Q: The target is an archaeal winged helix-turn-helix domain-containing protein.

Target sequence: MGQAEVVNFLKKCEKPVTRKEIADGLNWDPIRVSRLLKDLLKGKDIDFIEHQRDEASKLVGYVLLRRTRFFFLVEGYGD

Starting minibinder: SMADDPNASPLERLAARLTPKLARVVARERGEDADEVAARLRRMSVEEIFAVMDKYGDEFEEENGIALEDPGAPLSQQ

This is the structural model for those sequences.
Amino acid sequence: MGQAEVVNFLKKCEKPVTRKEIADGLNWDPIRVSRLLKDLLKGKDIDFIEHQRDEASKLVGYVLLRRTRFFFLVEGYGD
Amino acid sequence: SMADDPNASPLERLAARLTPKLARVVARERGEDADEVAARLRRMSVEEIFAVMDKYGDEFEEENGIALEDPGAPLSQQ
Repeated sequence: MGQAEVVNFLKKCEKPVTRKEIADGLNWDPIRVSRLLKDLLKGKDIDFIEHQRDEASKLVGYVLLRRTRFFFLVEGYGD
Repeated sequence: SMADDPNASPLERLAARLTPKLARVVARERGEDADEVAARLRRMSVEEIFAVMDKYGDEFEEENGIALEDPGAPLSQQ
């Protein structure tokens, strides 16, 4: 459970966001959020843009250790 | 070692601190000896270490209970 909370958070976002940004916004453990994101991707309710470490680090404003996914709601989700 | 090198960049030192934990994850996933993997990782460039982290990052987070997206050095000194 928790998929609805992730979707509602993403509805408020004006841009794609990382797992950490979602976890911080919901005050949840990022590892738990990873499972919810995997389920939402499988249902095609969300998608992501993946940025390599350097570019992703620029986007979030601090050093990241690997390529990083930025998630967003798919238009017409729930169809 | 790069972890102790005062001339190494902060990123190089962070990568070196991650190496023991990363080596255990890689060794488990590949069926290799952890000490041999660690020695191999210590000879890698920062770029090569991050390529390994890209490949085994999910396993690293699960094994160590660590979110790799945390700011700074989530594994060492928060």

A: All structures and binding outcomes here are computed rather than measured.

Q: The binder's Asp58 forms a salt bridge with target Arg66, and its Glu61 with target Arg19 and Arg66. Does the D58Q/E61R mutant bind more tightly than the starting design?

A: No, predicted binding is weaker, and the mutant has no reliable placement on the target. Removing two negative charges and adding a positive one beside arginines probably trades attraction for repulsion, though neither substitution is tested alone.

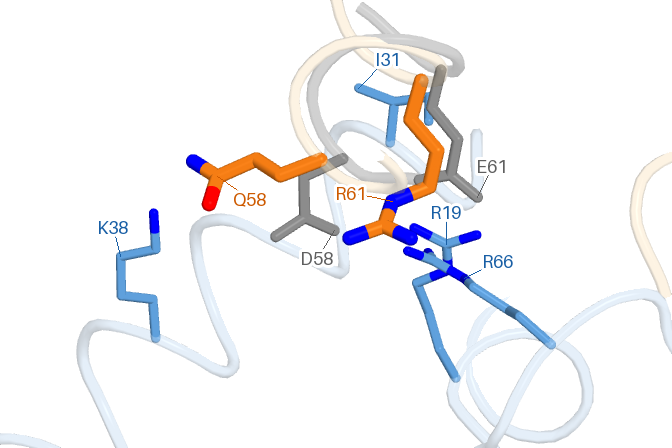
D58Q/E61R overlaid on the earlier pose, with old side chains gray, new ones orange, and target Arg19, Ile31, Lys38 and Arg66 blue. The close-ups each come from a single predicted structure, whose polar contacts are dashed; a bond that most other predictions lack is treated as absent in the text.

Q: Leu11, in the binder's first helix, grazes target Arg53 and Val63, while binder Glu61 pairs with the two arginines. What is the verdict on L11F/E61R: tighter, looser or the same?

A: Looser, by prediction, with no dependable bound arrangement. The charge reversal shared with the previous mutant is the likely cause, but the effect of Phe11 cannot be separated from it.

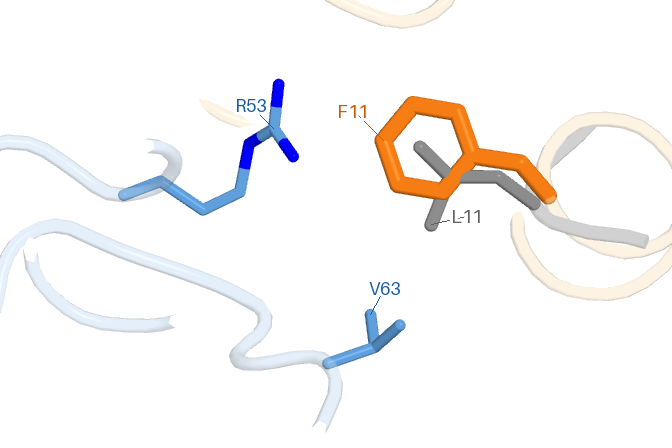
L11F overlaid on the earlier pose, beside target Arg53 and Val63.

Q: In the binder's fourth helix, Leu68 rests against target Leu65 and Arg66. Its neighbor Glu69 pairs with target Arg19, contacts Lys20 and makes a backbone hydrogen bond to Tyr62. How does binding shift, if at all, with L68Y/E69T?

A: It is predicted to shift downward, so the starting design stays. The new contacts are uncertain. Threonine cannot replace the salt bridge, and tyrosine may fit poorly in the leucine's place.

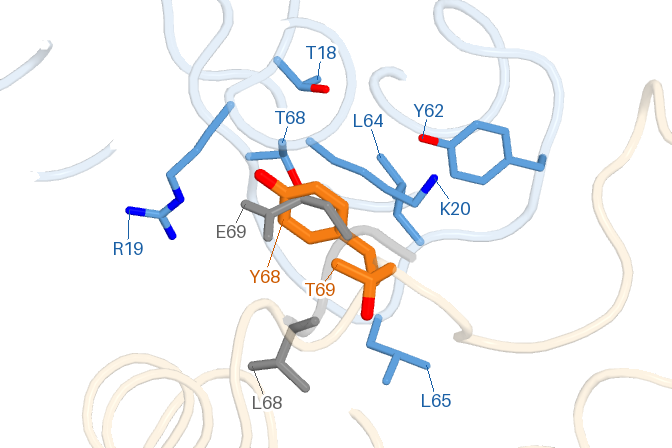
L68Y/E69T with target residues including Arg19, Lys20, Tyr62 and Leu65.

Q: Glu12 and Ala15, in the binder's first helix, make no consistent contact with the target. Should I expect E12R/A15L to boost binding?

A: Yes, a boost is predicted, and this becomes the best design so far. Leu15 brushes target Leu65, while Arg12 finds no lasting partner. Binder Glu69 loses its hydrogen bond to target Tyr62, and binder Pro71 leaves target Lys20 and Tyr62. These contacts do not readily explain the gain, and neither substitution can be credited alone.

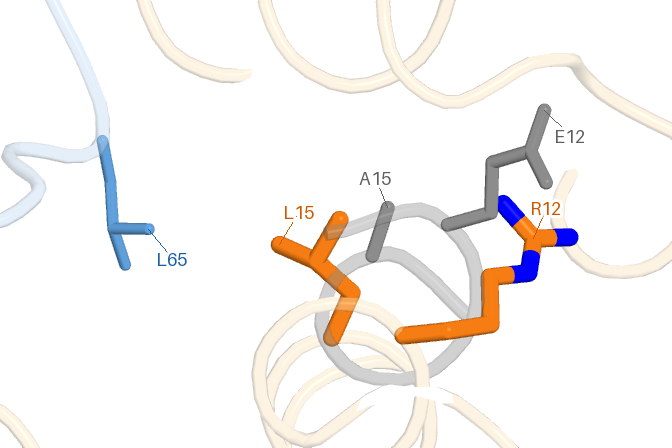
E12R/A15L with target Leu65.

Q: In the binder's third helix, Phe50 lies against target Arg53 and Leu65. Binder Asp54 contacts target Arg66 and Arg67, hydrogen bonding to the latter's backbone. Is F50Y/D54N tighter, looser or the same?

A: About the same in the prediction, so it is not kept. Both new residues preserve those contacts, plausibly because tyrosine retains the aromatic ring and asparagine resembles aspartate in size and can still hydrogen bond.

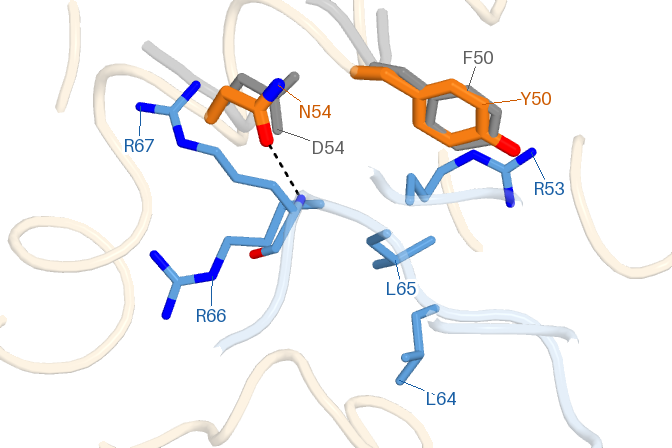
F50Y/D54N with target Arg53, Leu64, Leu65, Arg66 and Arg67.

Q: Asp70, in the binder's fourth helix, sits against target Lys20 and forms a salt bridge with it. Does D70E bind more tightly than the best design so far?

A: No, modelled binding is weaker. Glu70 loses the lysine and only skims target Val63, although binder Pro71 regains target Tyr62. The charge is unchanged, so the extra methylene probably puts the carboxylate out of position.

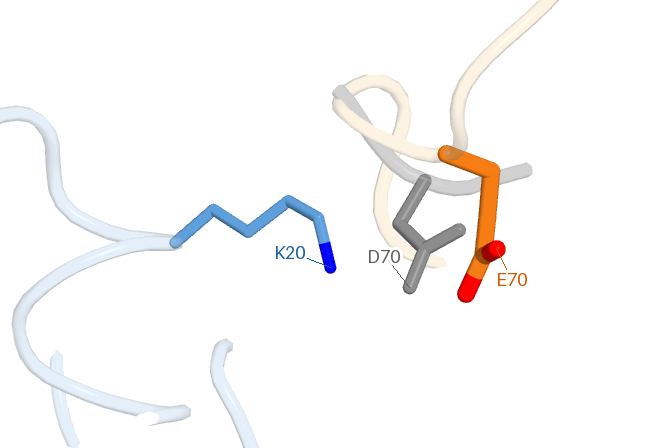
D70E with target Lys20.

Q: How does binding shift with F50M, which replaces the binder's ring against target Arg53 and Leu65?

A: It shifts sharply downward in the prediction, and no trustworthy docking emerges. Methionine is hydrophobic but flexible, which suggests that this site needs the broad, rigid face of a ring.

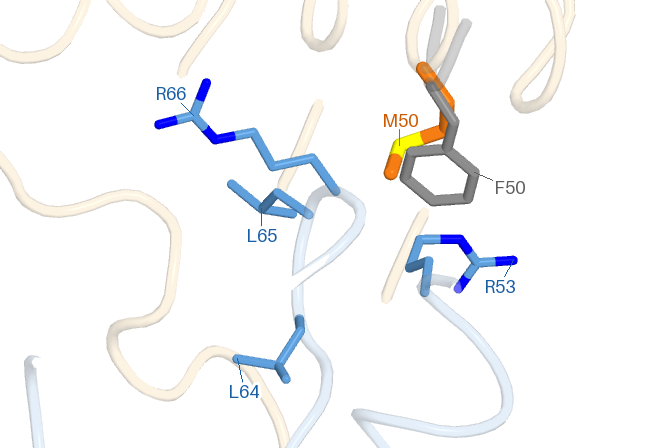
F50M with target Arg53, Leu64, Leu65 and Arg66.

Q: Gly57, in the binder's third helix, only just reaches target Arg66. Should I expect a boost from G57K?

A: No, expect a steep decline. The modelled binding position is uncertain, but lysine would add both bulk and positive charge beside that arginine, and either could be harmful.

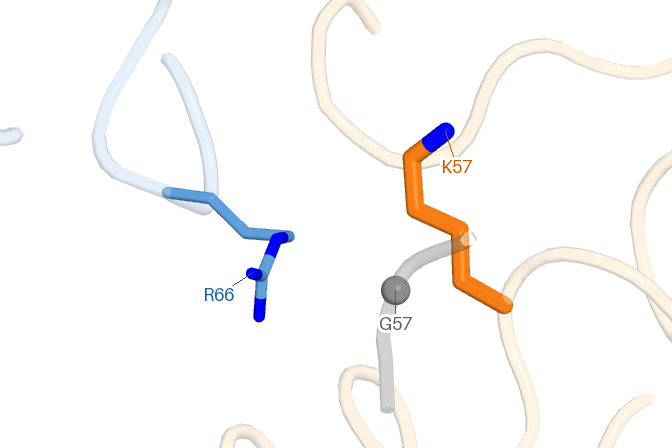
G57K with target Arg66.

Q: Does F50L, with leucine replacing the binder's phenylalanine against target Arg53 and Leu65, bind more tightly than the best design so far?

A: No, computed binding is weaker. Leu50 still touches both residues, and binder Asp54 even gains a salt bridge with target Arg67, so the contacts alone do not explain the loss. Leucine may cover this surface less well than a flat ring.

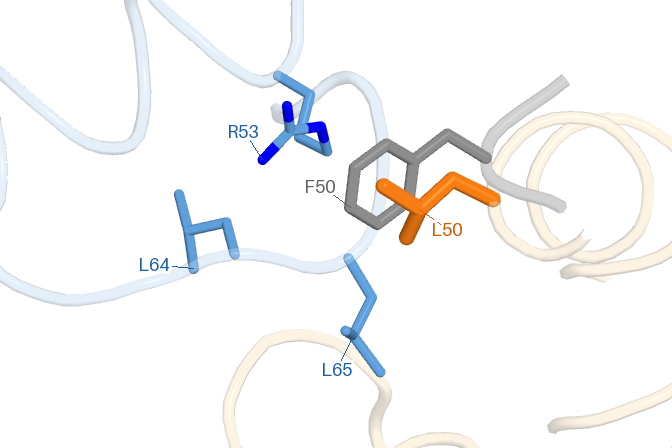
F50L with target Arg53, Leu64 and Leu65.

Q: Met53, in the binder's third helix, lightly touches target Leu65 and Arg66. Binder Glu69 now lies against target Arg19 and Lys20, with a salt bridge to the first and a hydrogen bond to the second's backbone. What is the verdict on M53E/E69W?

A: Much looser, by prediction, with no reliable structure for the complex. A charge beside target Leu65 may be unfavorable, and tryptophan cannot form the salt bridge to target Arg19. Either could account for the drop.

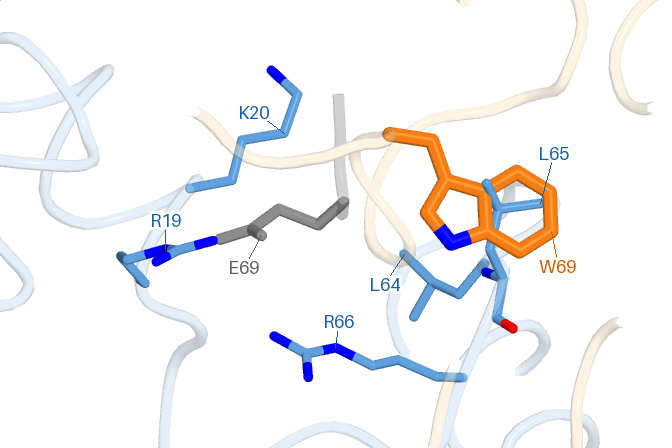
E69W overlaid on the earlier pose, with target Arg19, Lys20, Leu64, Leu65 and Arg66.

Q: How does binding shift with M53F, at that same binder methionine bordering target Leu65 and Arg66?

A: It is predicted to shift upward, and M53F joins E12R/A15L in the best design so far. Phe53 settles against target Leu65, probably giving it a fuller hydrophobic partner. Binder Leu11 gains contact with target Val63 and binder Asp54 forms a salt bridge with target Arg67, while binder Leu14 leaves target Leu65.

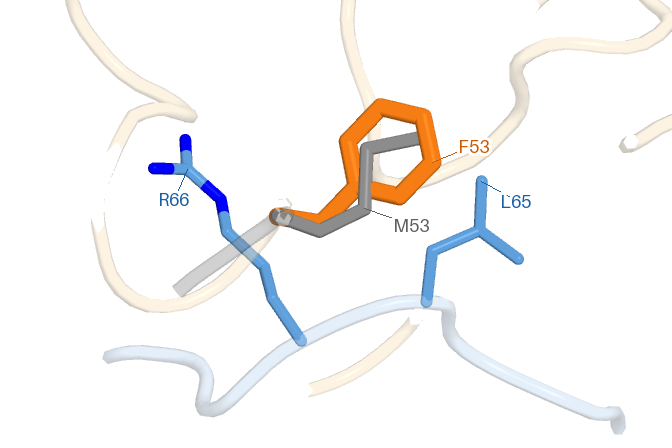
M53F with target Leu65 and Arg66.

Q: Binder Phe50 still meets target Arg53 and Leu65, and binder Asp70 still pairs with target Lys20. Should I expect F50L/D70E to boost binding?

A: No, expect a large decline, with the binder's placement in doubt. Each substitution lowers predicted binding alone in the earlier design, and Phe53 apparently cannot compensate for the pair.

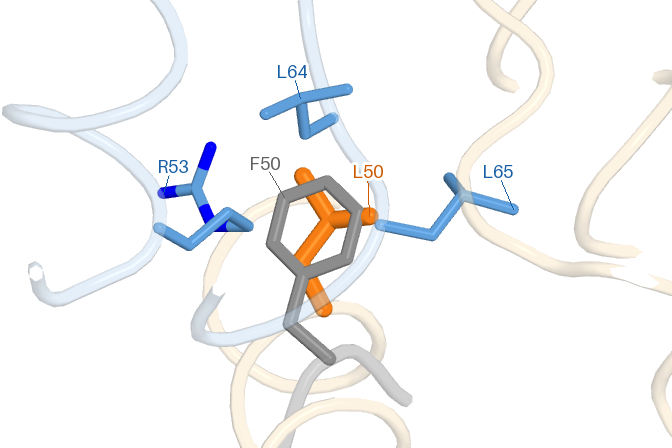
F50L with target Arg53, Leu64 and Leu65.

Q: Does F50Y alone, adding a hydroxyl to the binder's ring against target Arg53 and Leu65, bind more tightly than the best design so far?

A: No, predicted binding is essentially unchanged, and Phe50 stays. Tyr50 keeps both contacts, though binder Leu11 loses target Val63. The ring again seems to be what matters, with no evident benefit from the hydroxyl.

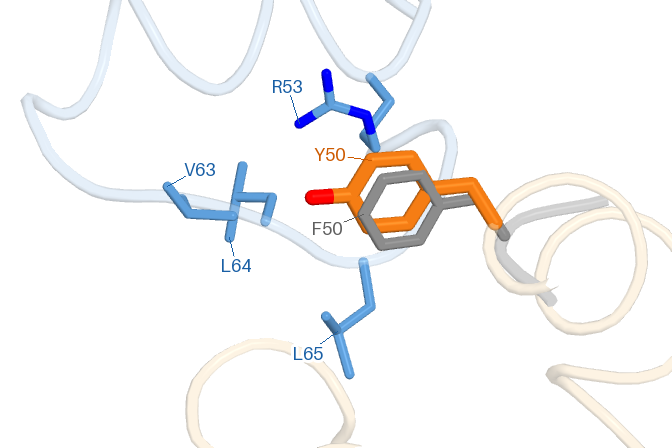
F50Y with target Arg53, Val63, Leu64 and Leu65.

Q: Pro71, in the binder's fourth helix, now rests on target Leu65. Is P71L tighter, looser or the same?

A: Tighter, by prediction, so it is added to the best design so far. Leu71 keeps that contact, while binder Ala73 reaches target Tyr62 and binder Leu75 reaches target Val63. Binder Leu11 leaves that valine, and binder Asp70 lies less closely against target Lys20 but keeps the salt bridge. Removing proline's backbone constraint may let the binder's tail settle along the target's loop.

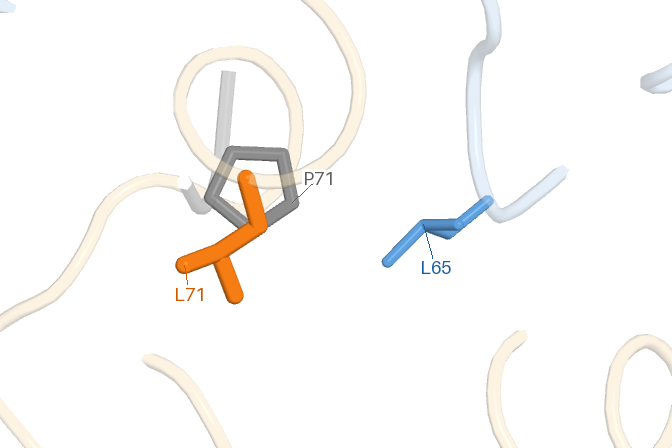
P71L with target Leu65.

Q: How does binding shift with G57W, at the binder glycine that grazes target Arg66?

A: Modelled binding shifts far downward. Trp57 presses against target Leu65 and Arg66, but the binder moves. Its Phe50 loses target Arg53, and its Asp54 loses both close packing with target Arg66 and the hydrogen bond to target Arg67. A new salt bridge from binder Asp54 to target Arg66 and a contact from binder Glu61 to target Ile31 do not compensate. Together with G57K, this suggests there is too little room for a large side chain.

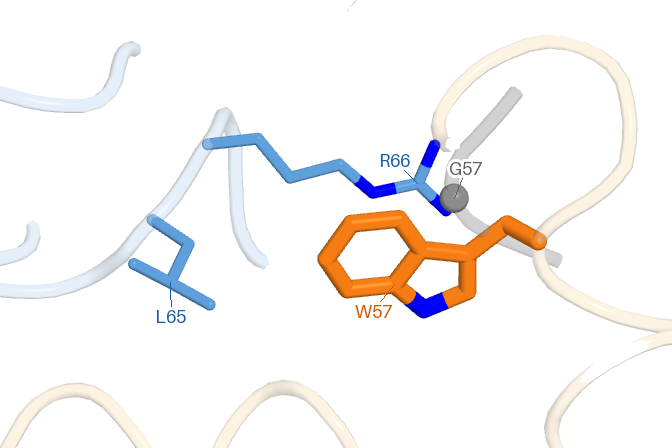
G57W with target Leu65 and Arg66.

Q: Should I expect a boost from F50E, which puts an acid where the binder's ring meets target Arg53 and Leu65?

A: No, expect a severe decline. Glu50 contacts target Arg53 and forms a salt bridge with it, but loses target Leu65. Binder Asp54 gives up its packing with target Arg66 and its salt bridge with target Arg67, while binder Glu61 gains target Ile31. A charge pair apparently cannot replace a ring that spans both partners.

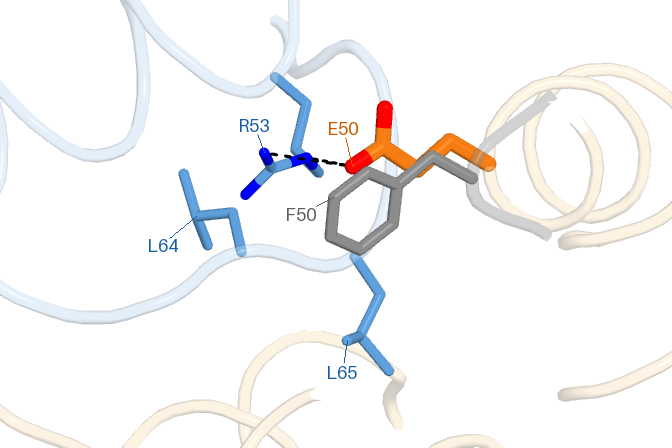
F50E with target Arg53, Leu64 and Leu65.

Q: Which design is best overall?

A: The one carrying E12R/A15L/M53F/P71L. It is predicted to bind far better than the starting design, and its interface is modelled with confidence.

Its sequence: SMADDPNASPLRRLLARLTPKLARVVARERGEDADEVAARLRRMSVEEIFAVFDKYGDEFEEENGIALEDLGAPLSQQ

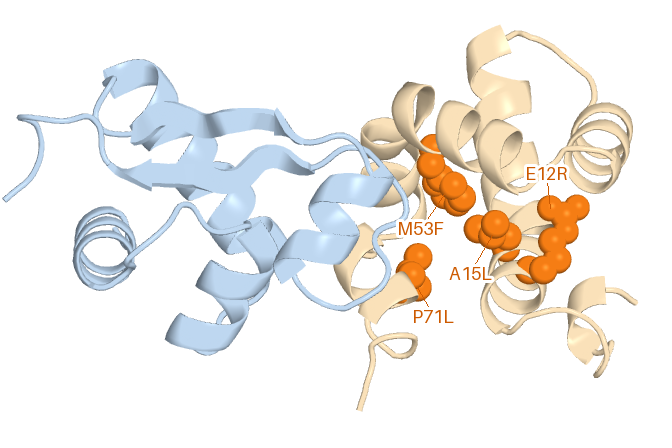
The whole final complex, with the target pale blue, the binder pale orange and the side chains that differ from the start as orange spheres.

Q: What does this target want from a binder?

A: The predictions favor hydrophobic cover for the target's loop from Tyr62 to Leu65. On the binder, that means phenylalanine or tyrosine at position 50, spanning target Arg53 and Leu65, with Phe53 and Leu71 against the same leucine. Binder Ala73 and Ser76 extend the interface to target Tyr62, and binder Leu75 to target Val63.

Around that patch, they favor acidic side chains facing the target's positive charges. Binder Asp54, Asp58, Glu69 and Asp70 pair with target Arg67, Arg66, Arg19 and Lys20, respectively, and binder Glu61 bridges target Arg19 and Arg66. Asparagine appears tolerated at binder position 54, at least alongside F50Y, whereas position 70 prefers the shorter aspartate to glutamate.

The predictions argue against losing the binder's ring at position 50 or replacing its Gly57 with a large side chain. They also disfavor removing its acids at positions 58, 61 and 69, though that evidence comes only from double mutants.